Designing a nanobody against an Aeromicrobium YCII-related protein

The target, a YCII-related domain-containing protein from Aeromicrobium, or possibly one domain of it: MTTHYMILLPGGEDAWKQMTAEQREAAYQRHRDFAEQLTARGHEITGGAELEHSEHARVVRAEGDGHIVTQGPYTETTEQLSGFYLVASEDLDDLLDVCRLMAYDGGVAEVRRLLDEES

The starting nanobody: QVQLQESGGGVVGPGGSLRLACAFSGRTASIELLAWFRQTPGEERDFVAAIYRSSGTTSYGDFVEGRFTITRDNAKNTVNLQMNFLKPEDTADYYCAAREVFGYSGEYRYWGQGTQVTVSS

Folding the sequences together gives this model.
């Protein structure tokens, strides 16, 4: 049975800002390797995107009977989502093993199942 | 790492149709956004159309006005641009471009060499 997952990629935005061009390219190369391994091992990337820096985020909140919009991230943590993948898979354990490529050197991959009509 | 090759350009009369194809090869697993741009001499490149490889979601430049359709065939690693009701102002070099899932710098990383479309009156 094929199950759909979101792979969330939180990370340190201060560390990213301090990276050289060569260090950023190495990070993007890790993403290429991740995509290649997912495909080679029978998983399917069904979506994904890199996200803009959280300083450009908009947060909409209820306030009384109306709403306000603020700029910046919802949480005040140093780790913010850098992007995500959507992946279809028939083998969660193997998917998690591939995700170790994103956990290297303090990185994190959070894998969450999407609820669908057959789950 | 990724190579793009366009084909299908040519000369057509106003109101005519052409179908452009882009074949991409190499290490393509991370490619997610595929696009067509066009350029006339002395001008900046104009966005024509894009398609997400995985979802098939599309977007078009305003000047397209429903006349062009972008499609992809993931099994063949191709992206096509069907162009109908061509106008003289559609005359340009057409370029295929690709962007990876991660690699946001405002740039398409990979570009083809271009194929000429000429709409003669």
């Amino acid at each position: 049975m094929t199950t759909h997952y979101m792979i969330l990629l939180p990370g340190g935005e201060d560390a990213w800002k301090q990276m050289t061009a060569e260090q950023r390219e190495a990070a993007y190369q890790r993403h290429r390797d991740f995509a290649e391994q997912l495909t080679a091992r029978g998983h399917e990337i069904t979506g994904g995107a890199e996200l803009e820096h959280s300083e450009h985020a908009r947060v909409v909140r209820a306030e009384g009977d109306g709403h306000i919009v603020t700029q910046g991230p919802y949480t005040e943590t140093t780790e913010q989502l850098s992007g995500f993948y959507l992946v279809a898979s028939e083998d969660l354990d193997d998917l998690l093993d591939v995700c170790r490529l994103m956990a290297y050197d303090g990185g994190v991959a959070e894998v969450r199942r999407l609820l669908d009509e057959e789950s | 790492q990724v190579q793009l090759q366009e084909s299908g350009g040519g000369v057509v009369g106003p109101g005519g149709s052409l179908r452009l194809a882009c074949a991409f090869s190499g290490r393509t697993a991370s490619i997610e956004l595929l696009a067509w741009f066009r350029q006339t001499p002395g001008e900046e490149r104009d966005f024509v159309a894009a398609i997400y490889r995985s979802s098939g979601t599309t977007s078009y430049g305003d000047f397209v006005e429903g006349r062009f359709t972008i499609t992809r065939d993931n099994a063949k690693n191709t992206v096509n641009l069907q162009m109908n009701f061509l106008k003289p102002e559609d005359t340009a070099d057409y370029y295929c471009a690709a962007r990876e899932v991660f690699g946001y710098s405002g740039e398409y990383r990979y570009w083809g060499q271009g194929t000429q479309v000429t709409v003669s009156s």

The site spans a helical face of the target, including Glu25, Tyr28, Arg32, Asp33 and Glu36, and neighboring strands, including Ile45 to Glu50 and Tyr85. The binder's CDR1 lies against the helix and its CDR2 touches the target's Thr46. CDR3 reaches both regions, with its Phe102 packed between them.

Structures and outcomes here are all computed; no affinity is measured. Numbering is sequential along each chain, without an antibody scheme. Every swap is in the binder, and each candidate is made from and compared with the incumbent, the best design so far.

1. What does Gly103Arg do in CDR3? Prediction: affinity falls sharply in the model. The glycine's backbone hydrogen-bonds to the target's Glu50, but the candidate has no reliable pose. Although arginine might pair with that acid, its long side chain probably lacks room here.

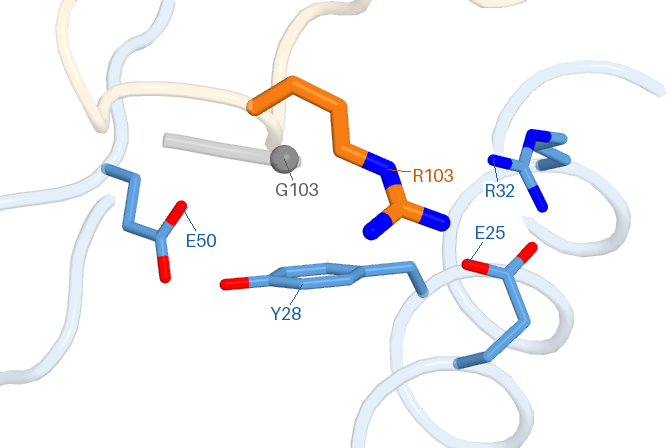
Gly103Arg is overlaid on the earlier pose near the target's Glu25, Tyr28, Arg32 and Glu50, with the old side chain gray, the new one orange and target residues blue. The close-ups each come from a single predicted structure, whose polar contacts are dashed; only those that persist from model to model count as bonds in the text.

2. How does Arg109His, further along CDR3, compare? Prediction: expected affinity is about the same, and the incumbent stays. Arginine forms a salt bridge with the target's Glu25 but also sits near the like-charged Arg32. Histidine makes no lasting contact, so losing an attraction and a repulsion together may roughly cancel.

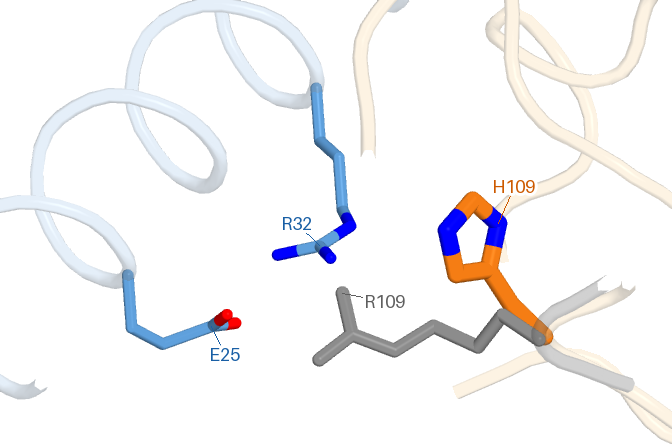
Arg109His is shown with the target's Glu25 and Arg32.

3. What follows from Val101Ser in CDR3? Prediction: the candidate is much less likely to bind, by the model. Valine rests on the target's Gly48, Ala49 and Tyr85, and its backbone hydrogen-bonds with that of Glu50. With serine, the binder cannot be placed with confidence. A small polar side chain probably covers this largely nonpolar patch poorly.

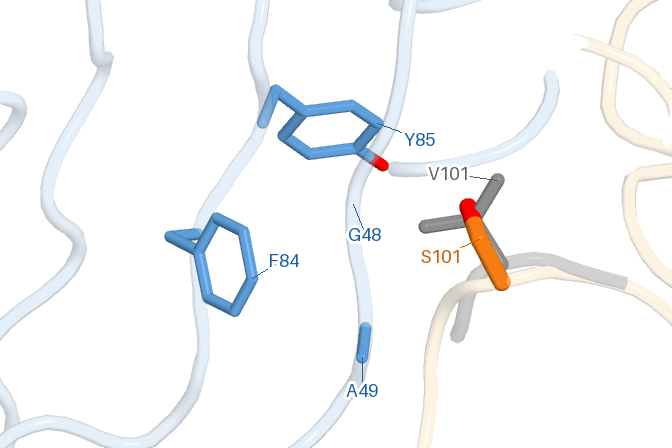
Val101Ser is overlaid on the earlier pose beside the target's Gly48, Ala49, Phe84 and Tyr85.

4. What is the effect of Gly103Ala? Prediction: modelled affinity holds steady, and the swap is not carried forward. Alanine keeps the backbone hydrogen bond to the target's Glu50, while the binder's Arg109 gains packing against the target's Arg32. There appears to be room for a methyl group, with no clear benefit.

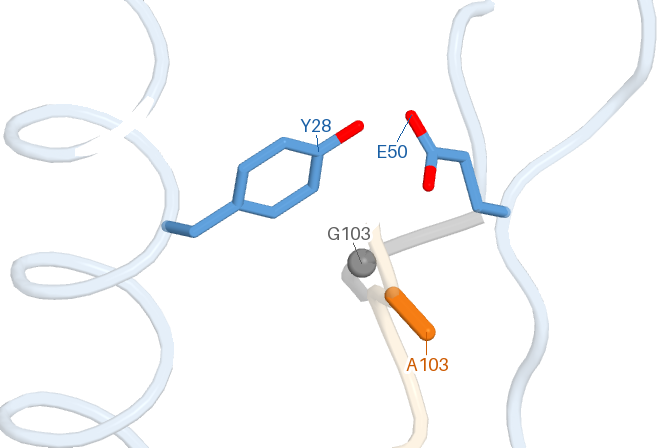
Gly103Ala is shown with the target's Tyr28 and Glu50.

5. How does Arg27His/Val101Lys/Tyr104Phe fare, spanning CDR1 and CDR3? Prediction: this is expected to be a far weaker binder. In the incumbent, Arg27 forms salt bridges with the target's Asp33 and Glu36, Val101 covers the strand patch, and Tyr104 only grazes the target's Tyr28 and Glu50. No dependable pose remains. Lost charge pairing or a lysine on nonpolar surface could be responsible, but the swaps cannot be separated.

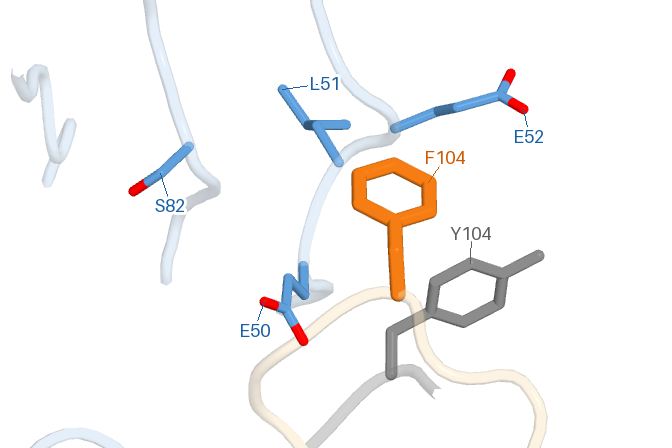
Tyr104Phe is overlaid on the earlier pose near the target's Glu50, Leu51, Glu52 and Ser82.

6. What happens with Gly103Phe? Prediction: computed affinity drops steeply. The pose that allowed glycine's hydrogen bond to the target's Glu50 gives way to an uncertain placement. Phenylalanine is uncharged yet fares like arginine, which points to bulk as the shared difficulty.

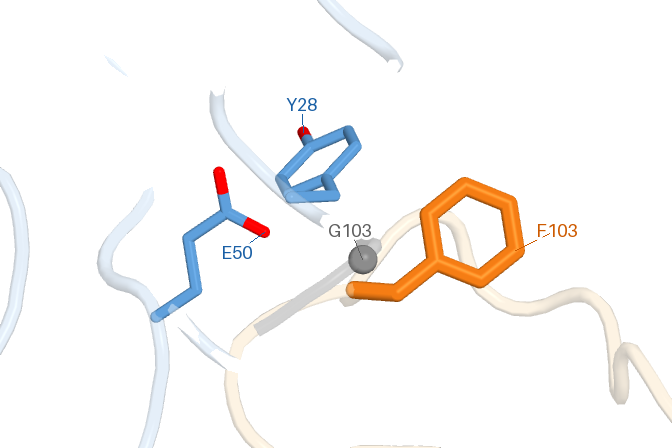
Gly103Phe is overlaid on the earlier pose beside the target's Tyr28 and Glu50.

7. Where does Glu100Asp in CDR3 leave the design? Prediction: predicted affinity rises, and this candidate becomes the incumbent. Both acids pack against the target's Arg32 and form a salt bridge with it. The differences appear in CDR1, where the backbones of Thr28 and Ala29 gain hydrogen bonds to the target's Glu36, while Arg27 gives up its salt bridge to that residue. The shorter acid may seat the binder a little differently on the helix.

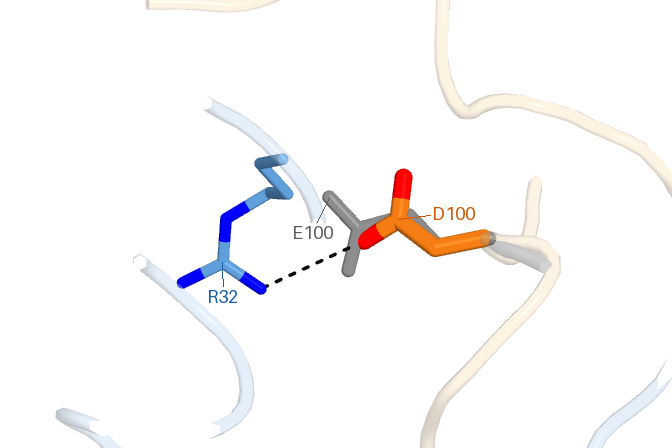
Glu100Asp is shown with the target's Arg32.

8. How does the new incumbent respond to Gly103His? Prediction: by the model, binding becomes much less likely. Glycine's backbone bond to the target's Glu50 is replaced by no trustworthy arrangement. Histidine can form hydrogen bonds, but its ring probably meets the same shortage of space.

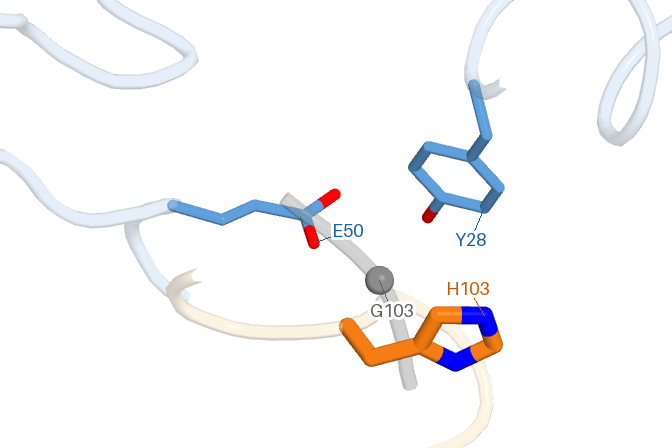
Gly103His is overlaid on the earlier pose beside the target's Tyr28 and Glu50.

9. What does Ser54Val do in CDR2? Prediction: a much weaker binder is expected. Serine and valine both pack against the target's Thr46, so the contacts do not explain the loss.

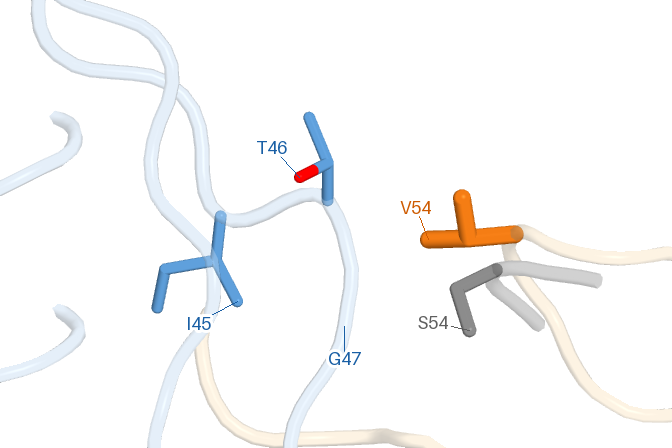
Ser54Val is shown with the target's Ile45, Thr46 and Gly47.

10. What comes of Tyr104Gly in CDR3? Prediction: the candidate is expected to be a stronger binder and takes over as incumbent, carrying Asp100 with it. Tyrosine has no persistent target contact, whereas glycine's backbone hydrogen-bonds to the target's Tyr28 and Glu50. Removing the ring and adding flexibility plausibly lets the main chain approach these partners.

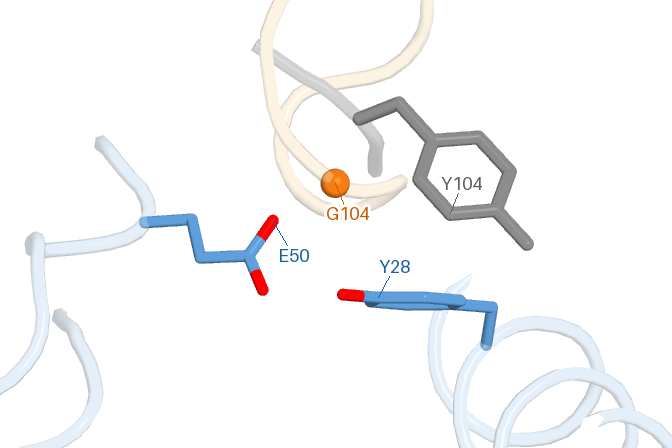
Tyr104Gly is shown with the target's Tyr28 and Glu50.

11. How does Ala29Val in CDR1 compare? Prediction: modelled affinity falls a long way. Alanine packs on the target's Ala35 and Glu36, with a backbone hydrogen bond to the latter; valine packs on Ala35 and Thr39 instead. The binder's Thr28 also loses its bond to Glu36, although Arg27 regains a salt bridge there. The branched side chain seems to displace the loop from its close fit on the helix.

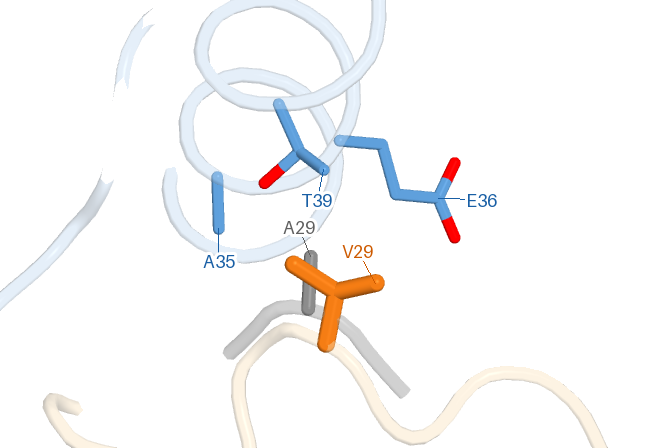
Ala29Val is shown with the target's Ala35, Glu36 and Thr39.

12. What is the result of Gly103Ser? Prediction: the model makes this candidate far less likely to bind. The binder adopts another pose, in which serine merely brushes the target's Ile45 and the bond to Glu50 is gone. Serine is only a hydroxyl larger than alanine, so the space may be very tight or poorly suited to a polar group.

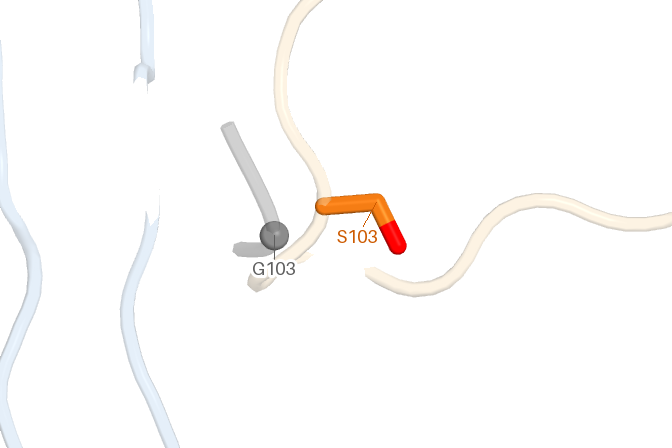
Gly103Ser is shown with the old binder overlaid on the candidate's pose and no target residue near enough to draw.

13. What about Ser54Asp? Prediction: computed affinity falls heavily. Serine lies against the target's Thr46, but aspartate, in a different pose, packs on the target's Arg32 and forms a salt bridge with it. The added acid may compete for the partner of the binder's Asp100. A new salt bridge need not help when the whole binder moves.

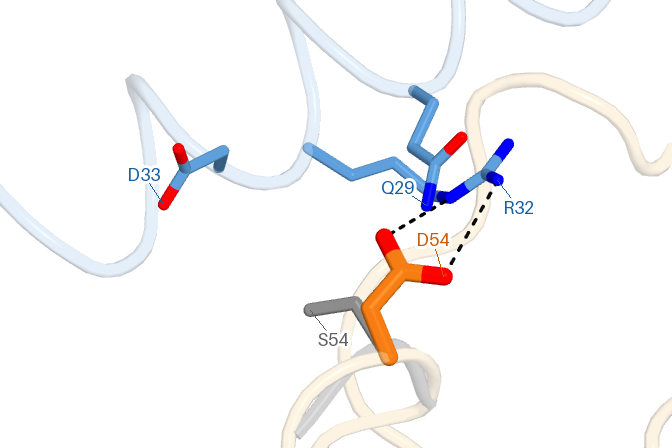
Ser54Asp is shown near the target's Gln29, Arg32 and Asp33, with the old binder overlaid on the candidate's pose.

14. How does Arg27Leu in CDR1 fare? Prediction: expected affinity is far lower. Arginine pairs with the target's Asp33 and packs on Glu36, while leucine holds no stable contact. The binder's Thr28 and Ala29 also lose their backbone bonds to Glu36, and Ala29 its packing there. A nonpolar residue apparently cannot keep the loop on this acidic surface.

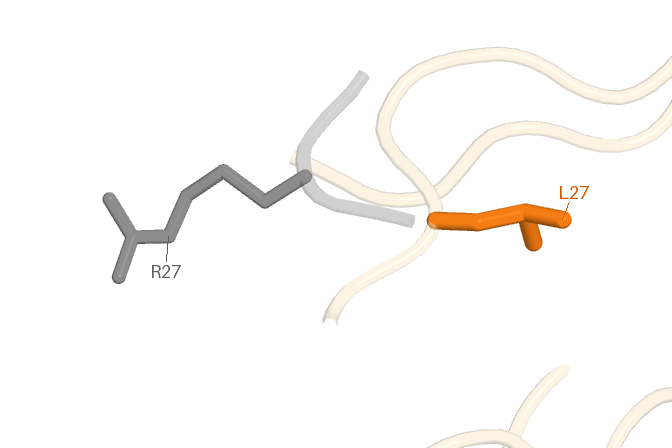
Arg27Leu is shown with the old binder overlaid on the candidate's pose and no target residue near enough to draw.

15. And Arg27Lys? Prediction: the candidate is about as likely to bind, by the model, and the incumbent keeps its arginine. Lysine still packs on the target's Glu36 but lacks the salt bridge to Asp33. Taken with leucine, this suggests that a long, positive side chain matters more than that particular pairing.

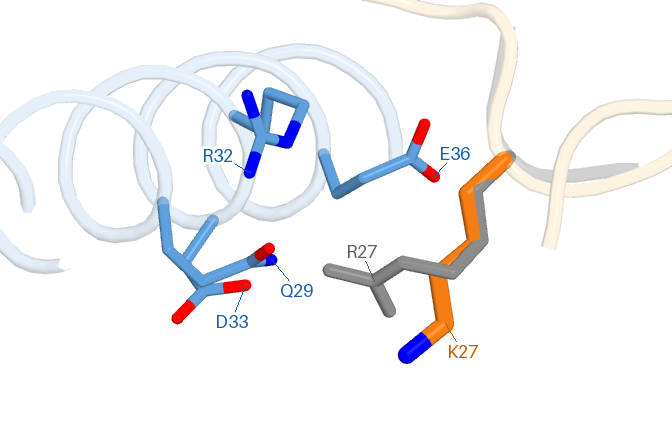
Arg27Lys is shown with the target's Gln29, Arg32, Asp33 and Glu36.

16. What does Asp100Trp do? Prediction: predicted affinity falls markedly. Aspartate packs and pairs with the target's Arg32; with tryptophan, no convincing pose emerges. Aromatic rings can stack on arginine, but here the lost charge, the added bulk or both probably outweigh that possibility.

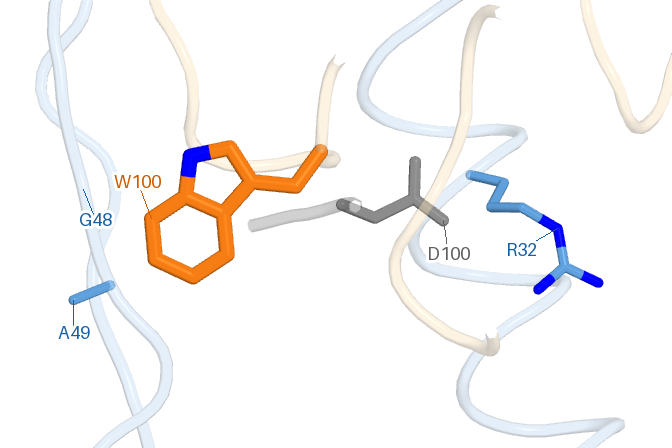
Asp100Trp is shown with the target's Arg32, Gly48 and Ala49.

17. How does Ser54Arg/Val101Ser/Tyr110Leu compare, across CDR2 and CDR3? Prediction: it is expected to bind far more weakly. In the incumbent, Ser54 touches the target's Thr46, Val101 covers Gly48, Ala49 and Tyr85, and Tyr110 scarcely reaches Arg32. The candidate's placement is unresolved. Val101Ser alone was damaging in candidate 3 and may suffice here, leaving the other swaps' effects unknown.

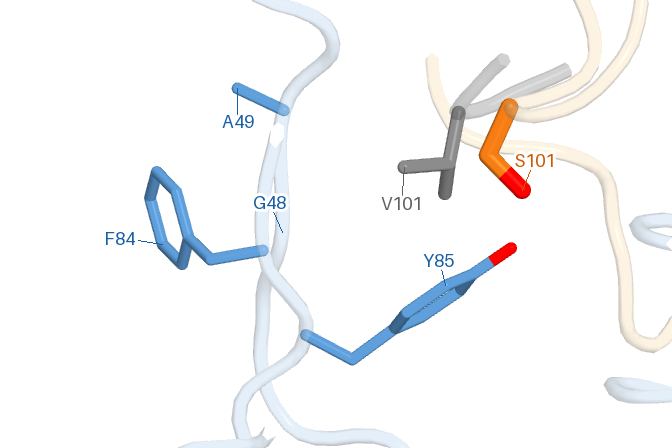
Val101Ser is overlaid on the earlier pose beside the target's Gly48, Ala49, Phe84 and Tyr85.

18. What follows from Glu32Gln/Ser54Val/Val101Tyr, one swap in each CDR? Prediction: modelled affinity rises, and all three swaps enter the incumbent. The binder's Glu32 hardly meets the target's Gly48, whereas glutamine, whose amide can donate a hydrogen bond, bonds to its backbone. Val54 packs on the target's Thr46 as serine does. Tyr101 keeps valine's contacts with the target's Gly48 and Tyr85, trades Ala49 for Ile45 and Gly47, and makes a backbone hydrogen bond with Glu50. Broader coverage of the strand may help, but no single swap can take the credit. Ser54Val alone was strongly unfavorable in candidate 9, so its cost either depends on context or is outweighed here.

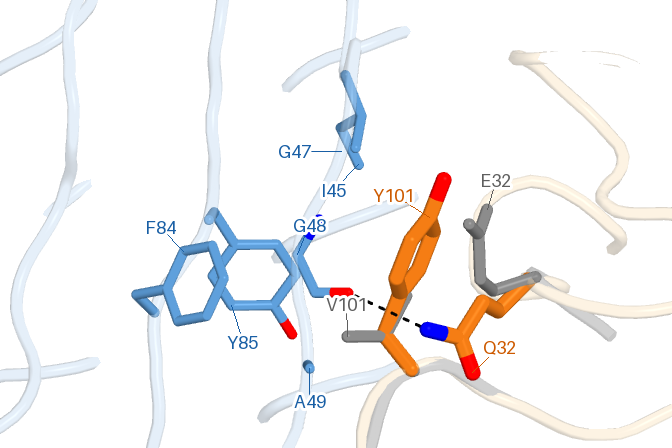
Val101Tyr and Glu32Gln are shown with the target's Ile45, Gly47, Gly48, Ala49, Phe84 and Tyr85.

The best design overall is candidate 18, which differs from the start by Glu32Gln/Ser54Val/Glu100Asp/Val101Tyr/Tyr104Gly. Its interface is modelled with confidence, and its predicted affinity is far above that of the starting nanobody.

The final sequence: QVQLQESGGGVVGPGGSLRLACAFSGRTASIQLLAWFRQTPGEERDFVAAIYRVSGTTSYGDFVEGRFTITRDNAKNTVNLQMNFLKPEDTADYYCAARDYFGGSGEYRYWGQGTQVTVSS

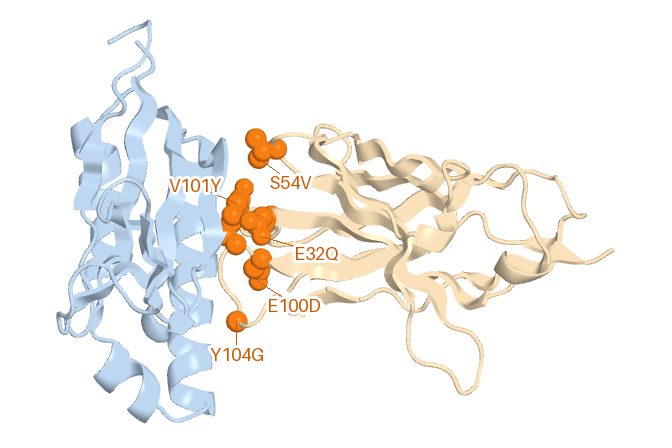
The whole final complex shows the target in pale blue, the binder in pale orange and the side chains that differ from the start as orange spheres.

For this target, the predictions favor an interface carried mainly by CDR3. Binder position 100 suits an acid facing the target's Arg32, with aspartate preferred to glutamate. Position 101 suits a side chain with nonpolar surface to lay over the target's Gly48 and Tyr85: valine, or tyrosine in the final combination. The binder's Phe102 packs against the target's Leu9, Tyr28, His31, Ala49, Glu50, Gly83 and Tyr85, and looks central, although it is never swapped. Glycine or alanine at 103 and glycine at 104 let the backbone reach the target's Glu50. The binder's Arg109 appears less critical.

In CDR1, the predictions favor arginine or lysine at 27, beside the target's Asp33 and Glu36, and a small alanine at 29, where the loop backbone bonds to Glu36. The binder's Gln32 and Val54 are supported only together with Tyr101. They disfavor leucine at 27, valine at 29, aspartate or an unaccompanied valine swap at 54, tryptophan at 100, serine at 101, and every residue tried at 103 that is larger than alanine.